# Nanobody substitutions against an Archaeoglobus DUF2383 protein

A phenylalanine was the lone aromatic residue in a mostly helical site on the target, a DUF2383 domain-containing protein from Archaeoglobus sp. All structures and binding effects described here were computed rather than measured.

Target sequence: MPTLIISFIVEAEEKIAGCLESLAEVRGDAKDELKKIAEECRNDAKQLERIFKETVVELSLEPLEGFDVVSLRTEIEGLLNSKDKVTGLTEVLSKHEKLYTSFSKSISSISPETSMQLKKMLRKKEKHKKYLESLK

Starting nanobody: QVQLQESGGGLVQPGGSLRLSCAASGDISNLHAVGWYRQSPGKQRELVATIIYWPSGPHVYSVKGRFTISRENAKNAWYLQMNSLKPEDTGVYYCHALDRDARHSWGQGTQVTVSS

Predicted starting complex, target first:
């Protein structure tokens, strides 16, 4: 199981949640829903940590093919620090969906149950992204 | 970048013990994992033990119960305690670090030979 991709996804969920919480403080019209989405991101991070602990039997320290962590981290940090936080969050969620898709595919033969849990989280990201697009 | 230096290898009889040491220098503030690999004659390099700090570490893993990895809190060093050594444990042992940017760092290796 590629430990770096899980670590990066957890890091991104926490950064996304922090950005949503900051946005909630300046968008009173959307405050409650933004805080709810942030809480869901933090809960997903906790669930990913549990998945890591439960499926660590075959460790891989090699990066996943096509995963450039340096470039992706730089892009996500830039987007989350942009002046237009709604657009930045929307674009980060699109990149995050790709990570969930890649991870779900990579684990599907080892743990179909875990792959299904990741797909459920992915559907949540799609809903979060649609809500953010409605705030533009 | 992290630079790594192993020590503690050598010749030991079956049933004996060795403690390998890894001294690290450079930027160790961003590590994802530290560990030990080995390369036995005619085989590929393989993971022996690791400490993974993310997510919410540390998570300690060792391929064999006879081998224990540890890291000193106040020092840039980690260790491999190898007990009940067998001839099949013969090989070159490398300390390893992996940072959160997917950069691998390797020592030059230390020879461990288990023979009567």
């Amino acid at each position: 199981m590629p430990t770096l991709i899980i670590s990066f996804i957890v890091e991104a969920e926490e950064k996304i949640a922090g950005c949503l919480e900051s946005l909630a403080e300046v968008r009173g019209d959307a405050k409650d829903e933004l805080k709810k989405i942030a809480e869901e991101c933090r809960n997903d991070a906790k669930q990913l940590e549990r998945i890591f602990k439960e499926t660590v039997v075959e460790l891989s320290l090699e990066p996943l093919e096509g995963f450039d962590v340096v470039s992706l981290r730089t892009e996500i940090e830039g987007l989350l620090n942009s002046k237009d936080k709604v657009t930045g969050l929307t674009e980060v969620l699109s990149k995050h969906e790709k990570l969930y898709t890649s991870f779900s595919k990579s684990i599907s033969s080892i743990s179909p149950e875990t792959s299904m849990q990741l797909k459920k989280m992915l559907r949540k990201k799609e809903k979060h992204k649609k809500y953010l697009e409605s705030l533009k | 970048q992290v630079q790594l230096q192993e020590s503690g290898g050598g010749l030991v009889q079956p049933g004996g013990s060795l403690r390998l040491s890894c001294a690290a220098s450079g930027d160790i503030s961003n590590l994802h994992a530290v560990g030990w690999y080995r390369q036995s004659p005619g085989k590929q390099r393989e993971l022996v033990a690791t400490i993974i700090y993310w997510p919410s570490g540390p998570h300690v893993y060792s391929v064999k119960g006879r081998f224990t990895i540890s890291r000193e809190n106040a020092k840039n060093a980690w260790y491999l305690q190898m007990n009940s050594l067998k001839p099949e444990d013969t090989g070159v042992y490398y300390c390893h670090a992996l940072d959160r940017d997917a950069r691998h760092s390797w020592g030059q290796g230390t020879q461990v030979t288990v023979s009567s």

Residues were numbered sequentially along each chain, without an antibody scheme. Every substitution was made in the nanobody, on the best design so far, and was carried forward only where stated.

## 1. His32 to Glu

His32, in CDR1, hydrogen-bonded to target Thr3 and lay against Thr3 and Leu4. Relative to the starting design, the Glu mutant was predicted to bind worse. In a shifted pose, Glu32 kept target Leu4 and hydrogen-bonded to Ser7, which apparently did not make up for losing Thr3.

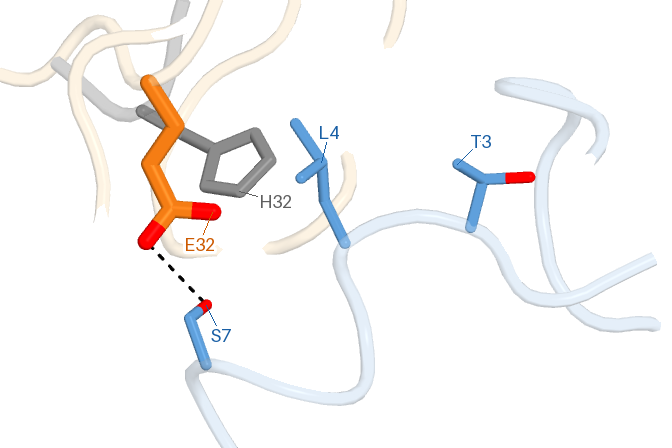
His32 to Glu, with the old side chain gray, the new one orange, and target Thr3, Leu4 and Ser7 blue. Dashes in these pictures mark polar contacts in a single prediction; the text goes by what most predictions agree on, which may be fewer bonds.

## 2. Ala102 to Val

Ala102, in CDR3, only grazed target Leu4 and Val69. With Val there, binding was expected to be much poorer. No reliable binding arrangement emerged. The sparse contacts did not explain this, though a branched side chain may have disturbed the loop.

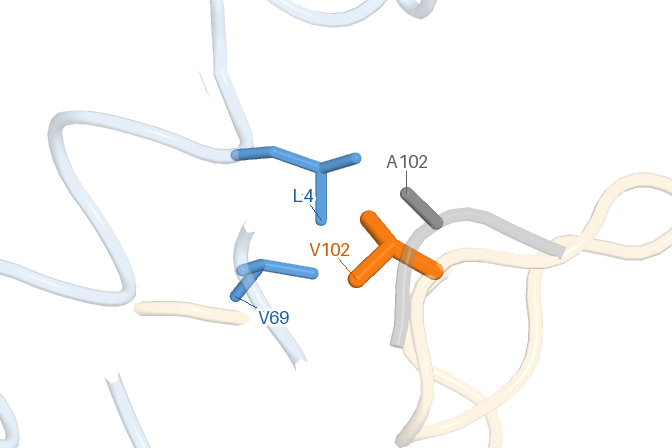
Ala102 to Val, overlaid on the earlier pose beside target Leu4 and Val69.

## 3. Leu98 to Glu

Leu98, in CDR3, rested against target Leu61. With Glu in its place, recognition was predicted to deteriorate sharply. The nanobody could not be placed with confidence, plausibly because burying a carboxylate against leucine strips away its water without offering a polar partner.

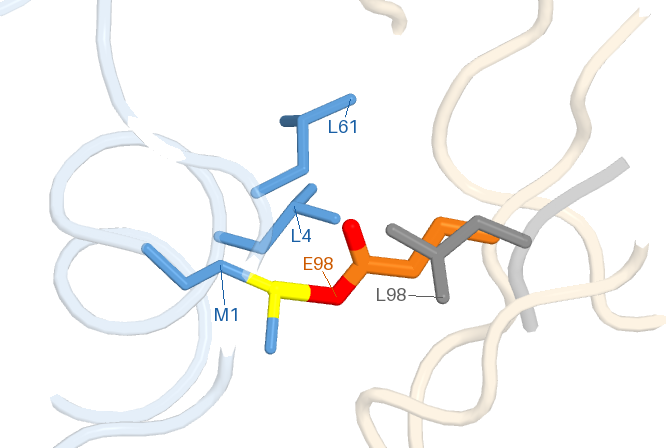
Leu98 to Glu, with target Met1, Leu4 and Leu61.

## 4. Ser56 to Pro

Ser56, in CDR2, made only glancing contact with target Glu49 and Lys53. Compared with the best design so far, the Pro mutant was predicted to bind worse. Pro56 held no steady contact, and although nanobody Trp54 gained packing, Pro55 lost target Val10 and Arg100 lost its salt bridge to target Glu11. A second consecutive proline may have constrained the loop unfavorably.

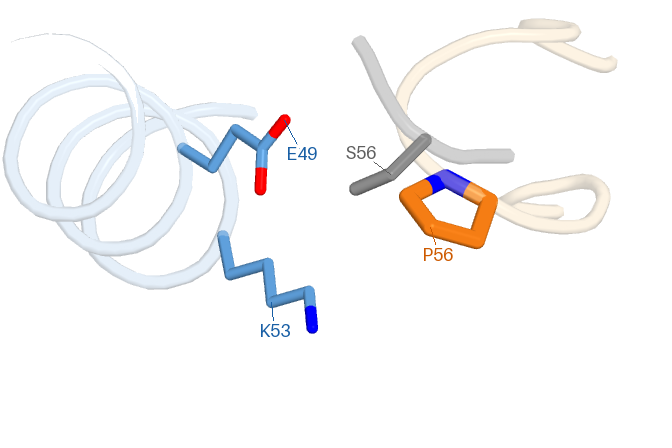
Ser56 to Pro, with target Glu49 and Lys53.

## 5. Pro55 to Asn and Leu98 to Tyr

Pro55, in CDR2, nestled among target Ile6, Ser7, Val10, Glu49 and Phe52, while Leu98 met target Leu61. With both replaced, binding was expected to be far poorer. No dependable complex emerged. Added polarity at 55 or added bulk at 98 could have been responsible.

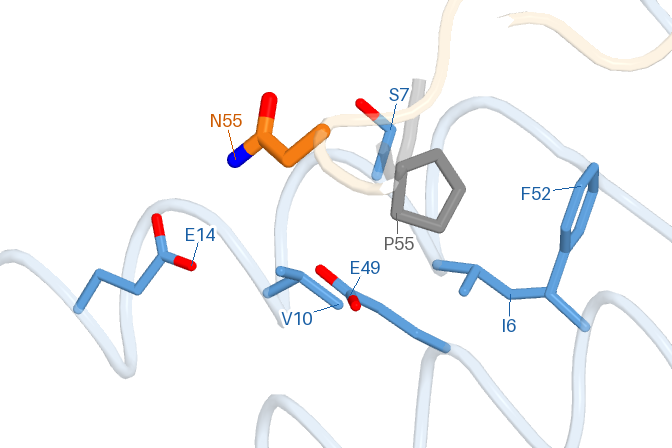
Pro55 to Asn, overlaid on the earlier pose near target Ile6, Val10 and Phe52.

## 6. His32 to Trp

Trp replaced the histidine that touched target Leu4 and hydrogen-bonded to Thr3. Recognition was expected to deteriorate greatly. The mutant had no convincing pose, suggesting that the double ring was too large for this spot on the helix.

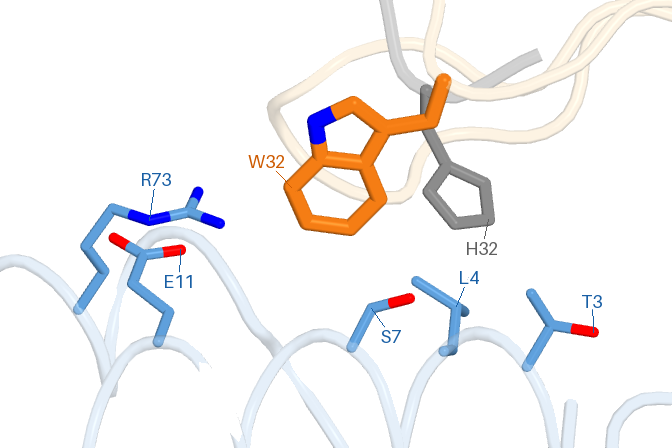
His32 to Trp, with target Thr3, Leu4 and Ser7.

## 7. Arg100 to Glu

Arg100, in CDR3, formed a salt bridge with target Glu11 and a backbone hydrogen bond with target Arg73, whose like charge lay close by. Relative to the best design so far, the Glu mutant was predicted to bind far worse. Its placement was uncertain. Repulsion from Glu11 may have outweighed any attraction to Arg73.

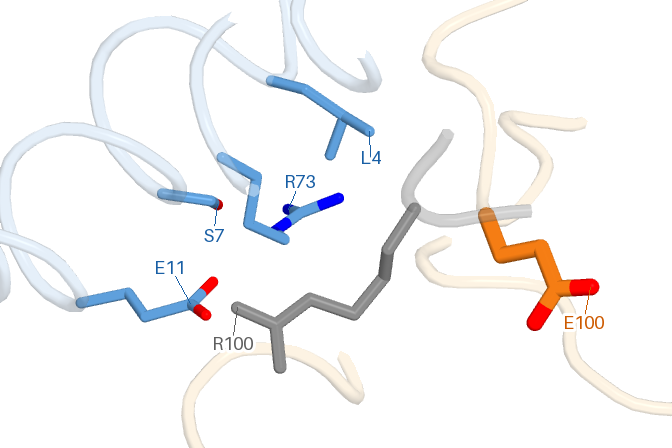
Arg100 to Glu, with target Glu11 and Arg73.

## 8. Ser56 to Arg

Arg replaced the serine that skimmed target Glu49 and Lys53. Modelled binding was poorer. Yet Arg56 formed salt bridges with target Glu14 and Glu49, and nanobody Trp54 gained contact with target Ser7. The contacts left the result unexplained, although immobilizing and desolvating arginine can cost more than salt bridges repay.

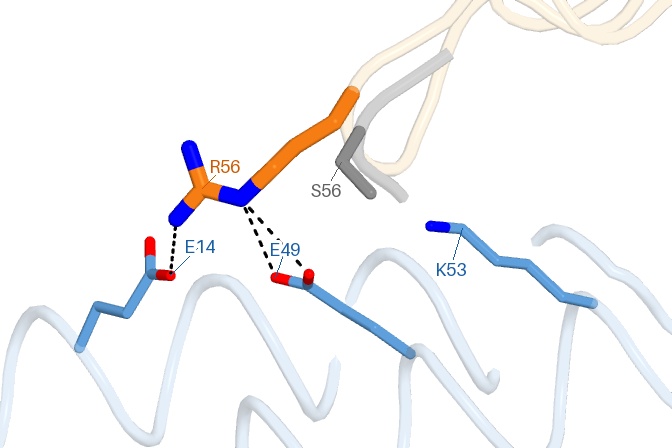
Ser56 to Arg, with target Glu14, Glu49 and Lys53.

## 9. Pro55 to Asp and Asp101 to Val

Pro55 occupied the patch around target Val10 and Phe52, while Asp101, in CDR3, touched target Val70 and paired with Arg73. After both substitutions, recognition was predicted to deteriorate severely. No trustworthy pose remained. A negative charge near target Glu49, loss of the Arg73 salt bridge, or both could account for this.

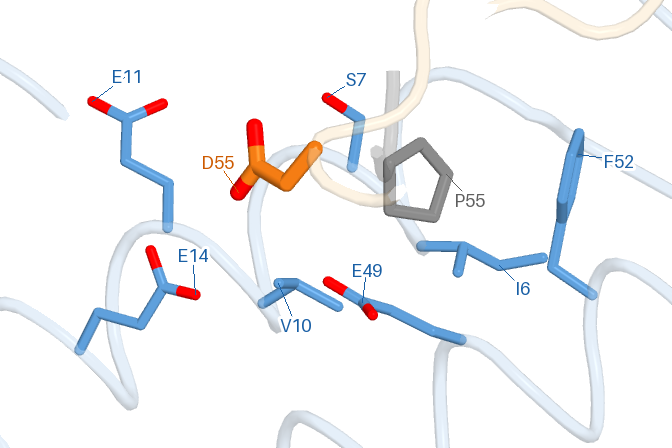
Pro55 to Asp, overlaid on the earlier pose near target Val10, Glu49 and Phe52.

## 10. His32 to Phe and Pro55 to Tyr

His32 contacted target Thr3 and Leu4, and Pro55 spanned target Ile6, Ser7, Val10, Glu49 and Phe52. Relative to the starting design, this mutant was predicted to bind better, and both substitutions were carried forward.

Phe32 lay against target Thr3, Leu4 and Ser7 without a hydrogen bond. Tyr55 met target Val10 and Glu11 and made a backbone hydrogen bond with Glu49, while nanobody Trp54 settled onto target Thr3, Ile6 and Glu49. Nanobody Ile52 and His59 left target Phe52, and Arg100 lost its salt bridge. Repacking of CDR2 may have helped, but this mutant alone could not separate the two substitutions.

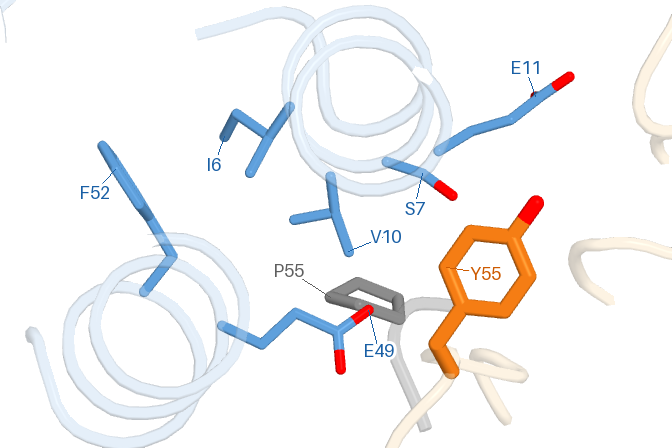
Pro55 to Tyr, with target Val10, Glu11, Glu49 and Phe52.

## 11. Phe32 to His

Phe32, resting on target Thr3, Leu4 and Ser7, reverted to histidine. With this substitution, binding was expected to be better, and the mutant became the best design so far.

His32 touched target Thr3 and Leu4 and hydrogen-bonded to Thr3 and the Leu4 backbone. Imidazole apparently suited this helix by combining a flat ring with polar atoms that phenylalanine lacks. Tyr55 was now the only difference from the start, which isolated it as the source of the net predicted gain.

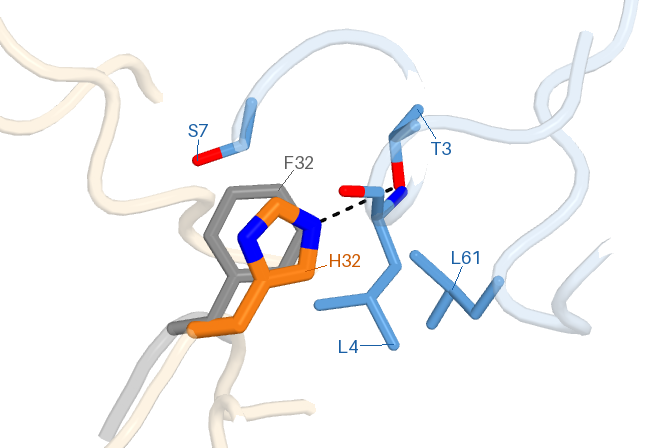
Phe32 to His, with target Thr3, Leu4, Ser7 and Leu61.

## 12. His32 to Ser

Ser replaced the ring that now hydrogen-bonded to both target Thr3 and Leu4. Recognition was expected to deteriorate sharply. No reliable complex was found. Serine can form hydrogen bonds, but was presumably too short to reproduce histidine's reach and packing.

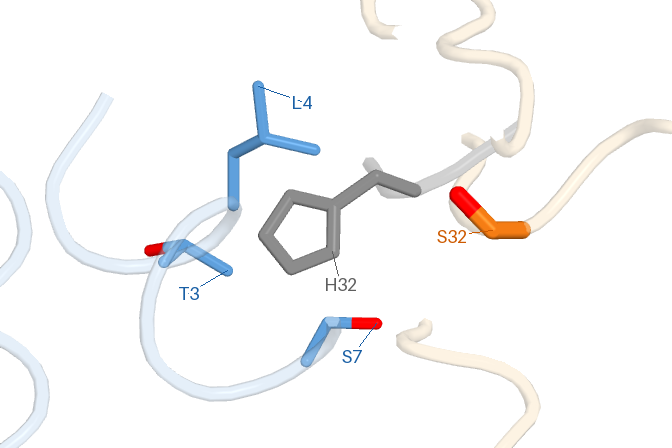
His32 to Ser, with target Thr3, Leu4 and Ser7.

## 13. His32 to Asn

Asn replaced the same histidine at target Thr3 and Leu4. Against the best design so far, the mutant was predicted to bind far worse. The pose moved, leaving Asn32 just brushing target Gly78, while nanobody Tyr61 and Leu98 lost target Leu59 and Leu61, respectively. Polar groups without the ring seemed insufficient here.

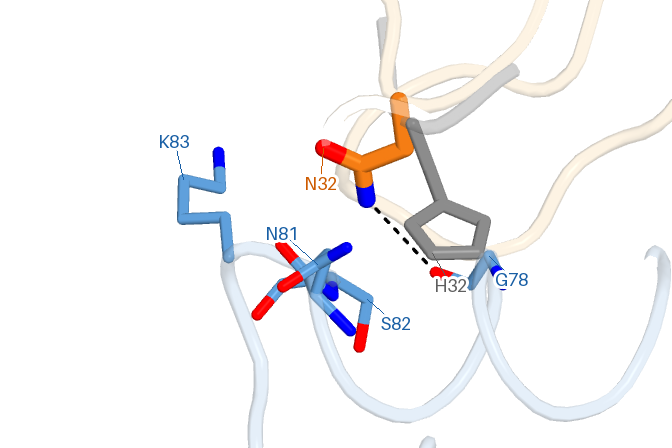
His32 to Asn, with the old nanobody overlaid on the new pose near target Gly78, Asn81, Ser82 and Lys83.

## 14. Ser56 to Gly and His104 to Ile

By now Ser56 hydrogen-bonded to target Glu49 and Lys53, whereas His104, in CDR3, scarcely reached target Leu61. With both replaced, computed binding was much poorer. The pose was unresolved. Glycine removed a hydroxyl and may have loosened CDR2, but Ile104 could also have contributed.

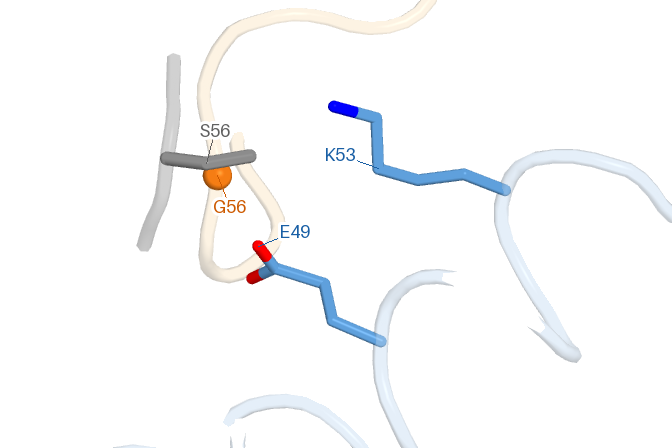
Ser56 to Gly, overlaid on the earlier pose beside target Glu49 and Lys53.

## 15. Trp54 to Val and Arg100 to Ala

Trp54, in CDR2, covered target Thr3, Ile6, Glu49, Phe52 and Lys53, and Arg100 retained its backbone hydrogen bond with target Arg73. With both shortened, recognition was predicted to deteriorate greatly. No convincing arrangement emerged. Valine probably could not cover the same surface as tryptophan, although the effect of Ala100 was not separated.

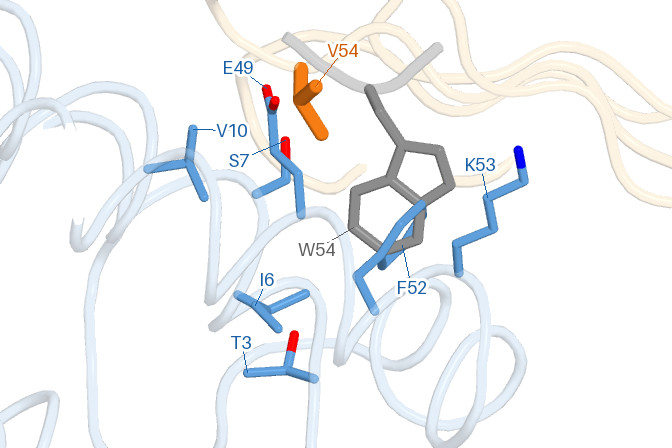
Trp54 to Val, with target Thr3, Ile6, Glu49, Phe52 and Lys53.

## 16. His32 to Lys and Arg100 to Tyr

His32 engaged target Thr3 and Leu4, and Arg100 bonded to target Arg73. Relative to the best design so far, this mutant was predicted to bind far worse. It could not be positioned reliably. A flexible charged chain at 32 or a bulky ring at 100 may have fitted poorly.

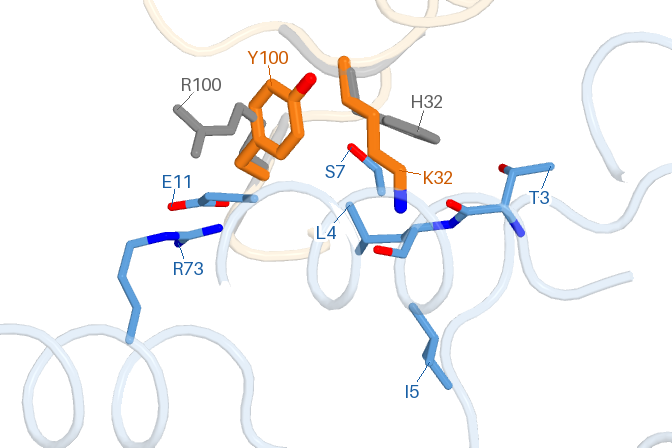
His32 to Lys and Arg100 to Tyr, overlaid on the earlier pose near target Thr3, Leu4, Glu11 and Arg73.

## 17. Ala33 to Met and Arg100 to Gln

Ala33, in CDR1, sat against target Leu61, while Arg100 made its backbone bond with target Arg73. With these substitutions, binding was expected to be far poorer. No dependable pose emerged. Methionine may have crowded Leu61, but the loss of arginine could also have mattered.

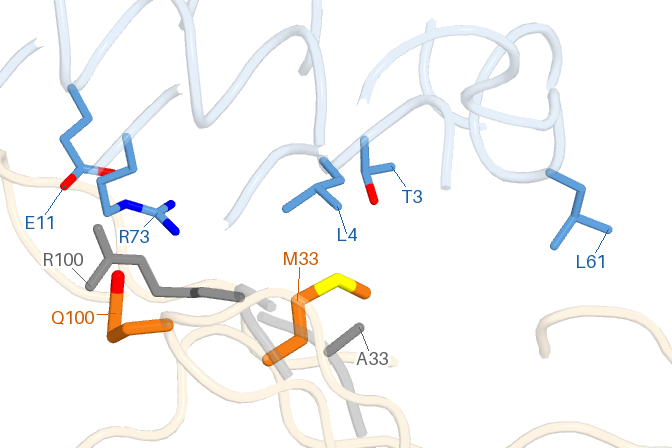
Ala33 to Met and Arg100 to Gln, with target Glu11, Leu61 and Arg73.

## What the predictions favored

The best design overall was mutant 11, which differed from the start only by Pro55 to Tyr and was predicted to bind far better, with a confidently modelled interface.

Final nanobody: QVQLQESGGGLVQPGGSLRLSCAASGDISNLHAVGWYRQSPGKQRELVATIIYWYSGPHVYSVKGRFTISRENAKNAWYLQMNSLKPEDTGVYYCHALDRDARHSWGQGTQVTVSS

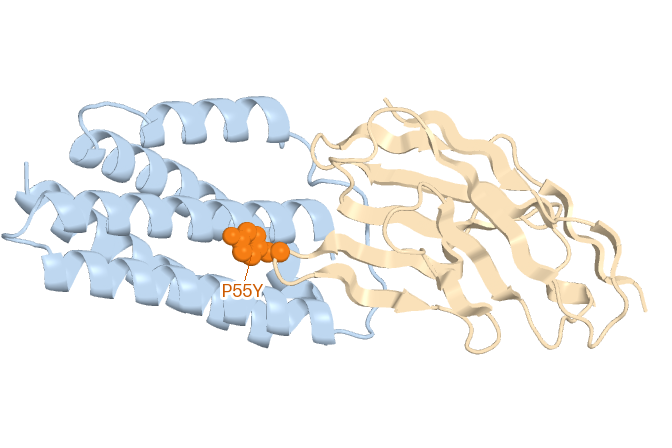
The final complex, with the target pale blue, the nanobody pale orange and the side chain from Pro55 to Tyr as orange spheres.

The predictions favored an aromatic pair in CDR2: Trp54 spread from target Thr3 and Ile6 to Phe52, and Tyr55 lay against target Val10 and Glu14. Beside them, small, polar Ser56 hydrogen-bonded to target Glu49 and Lys53. At nanobody position 32, they preferred histidine's compact, hydrogen-bonding ring against target Thr3 and Leu4.

They also favored keeping nonpolar Ala33 and Leu98 on target Leu61, Arg100 near target Arg73, and acidic Asp101 paired with that target arginine. Support for nanobody positions 33, 54 and 101 came only from contacts and double mutants. The substitutions they advised against were Glu at 98 or 100, Pro or Arg at 56, Val at 102, and every tested replacement of His32.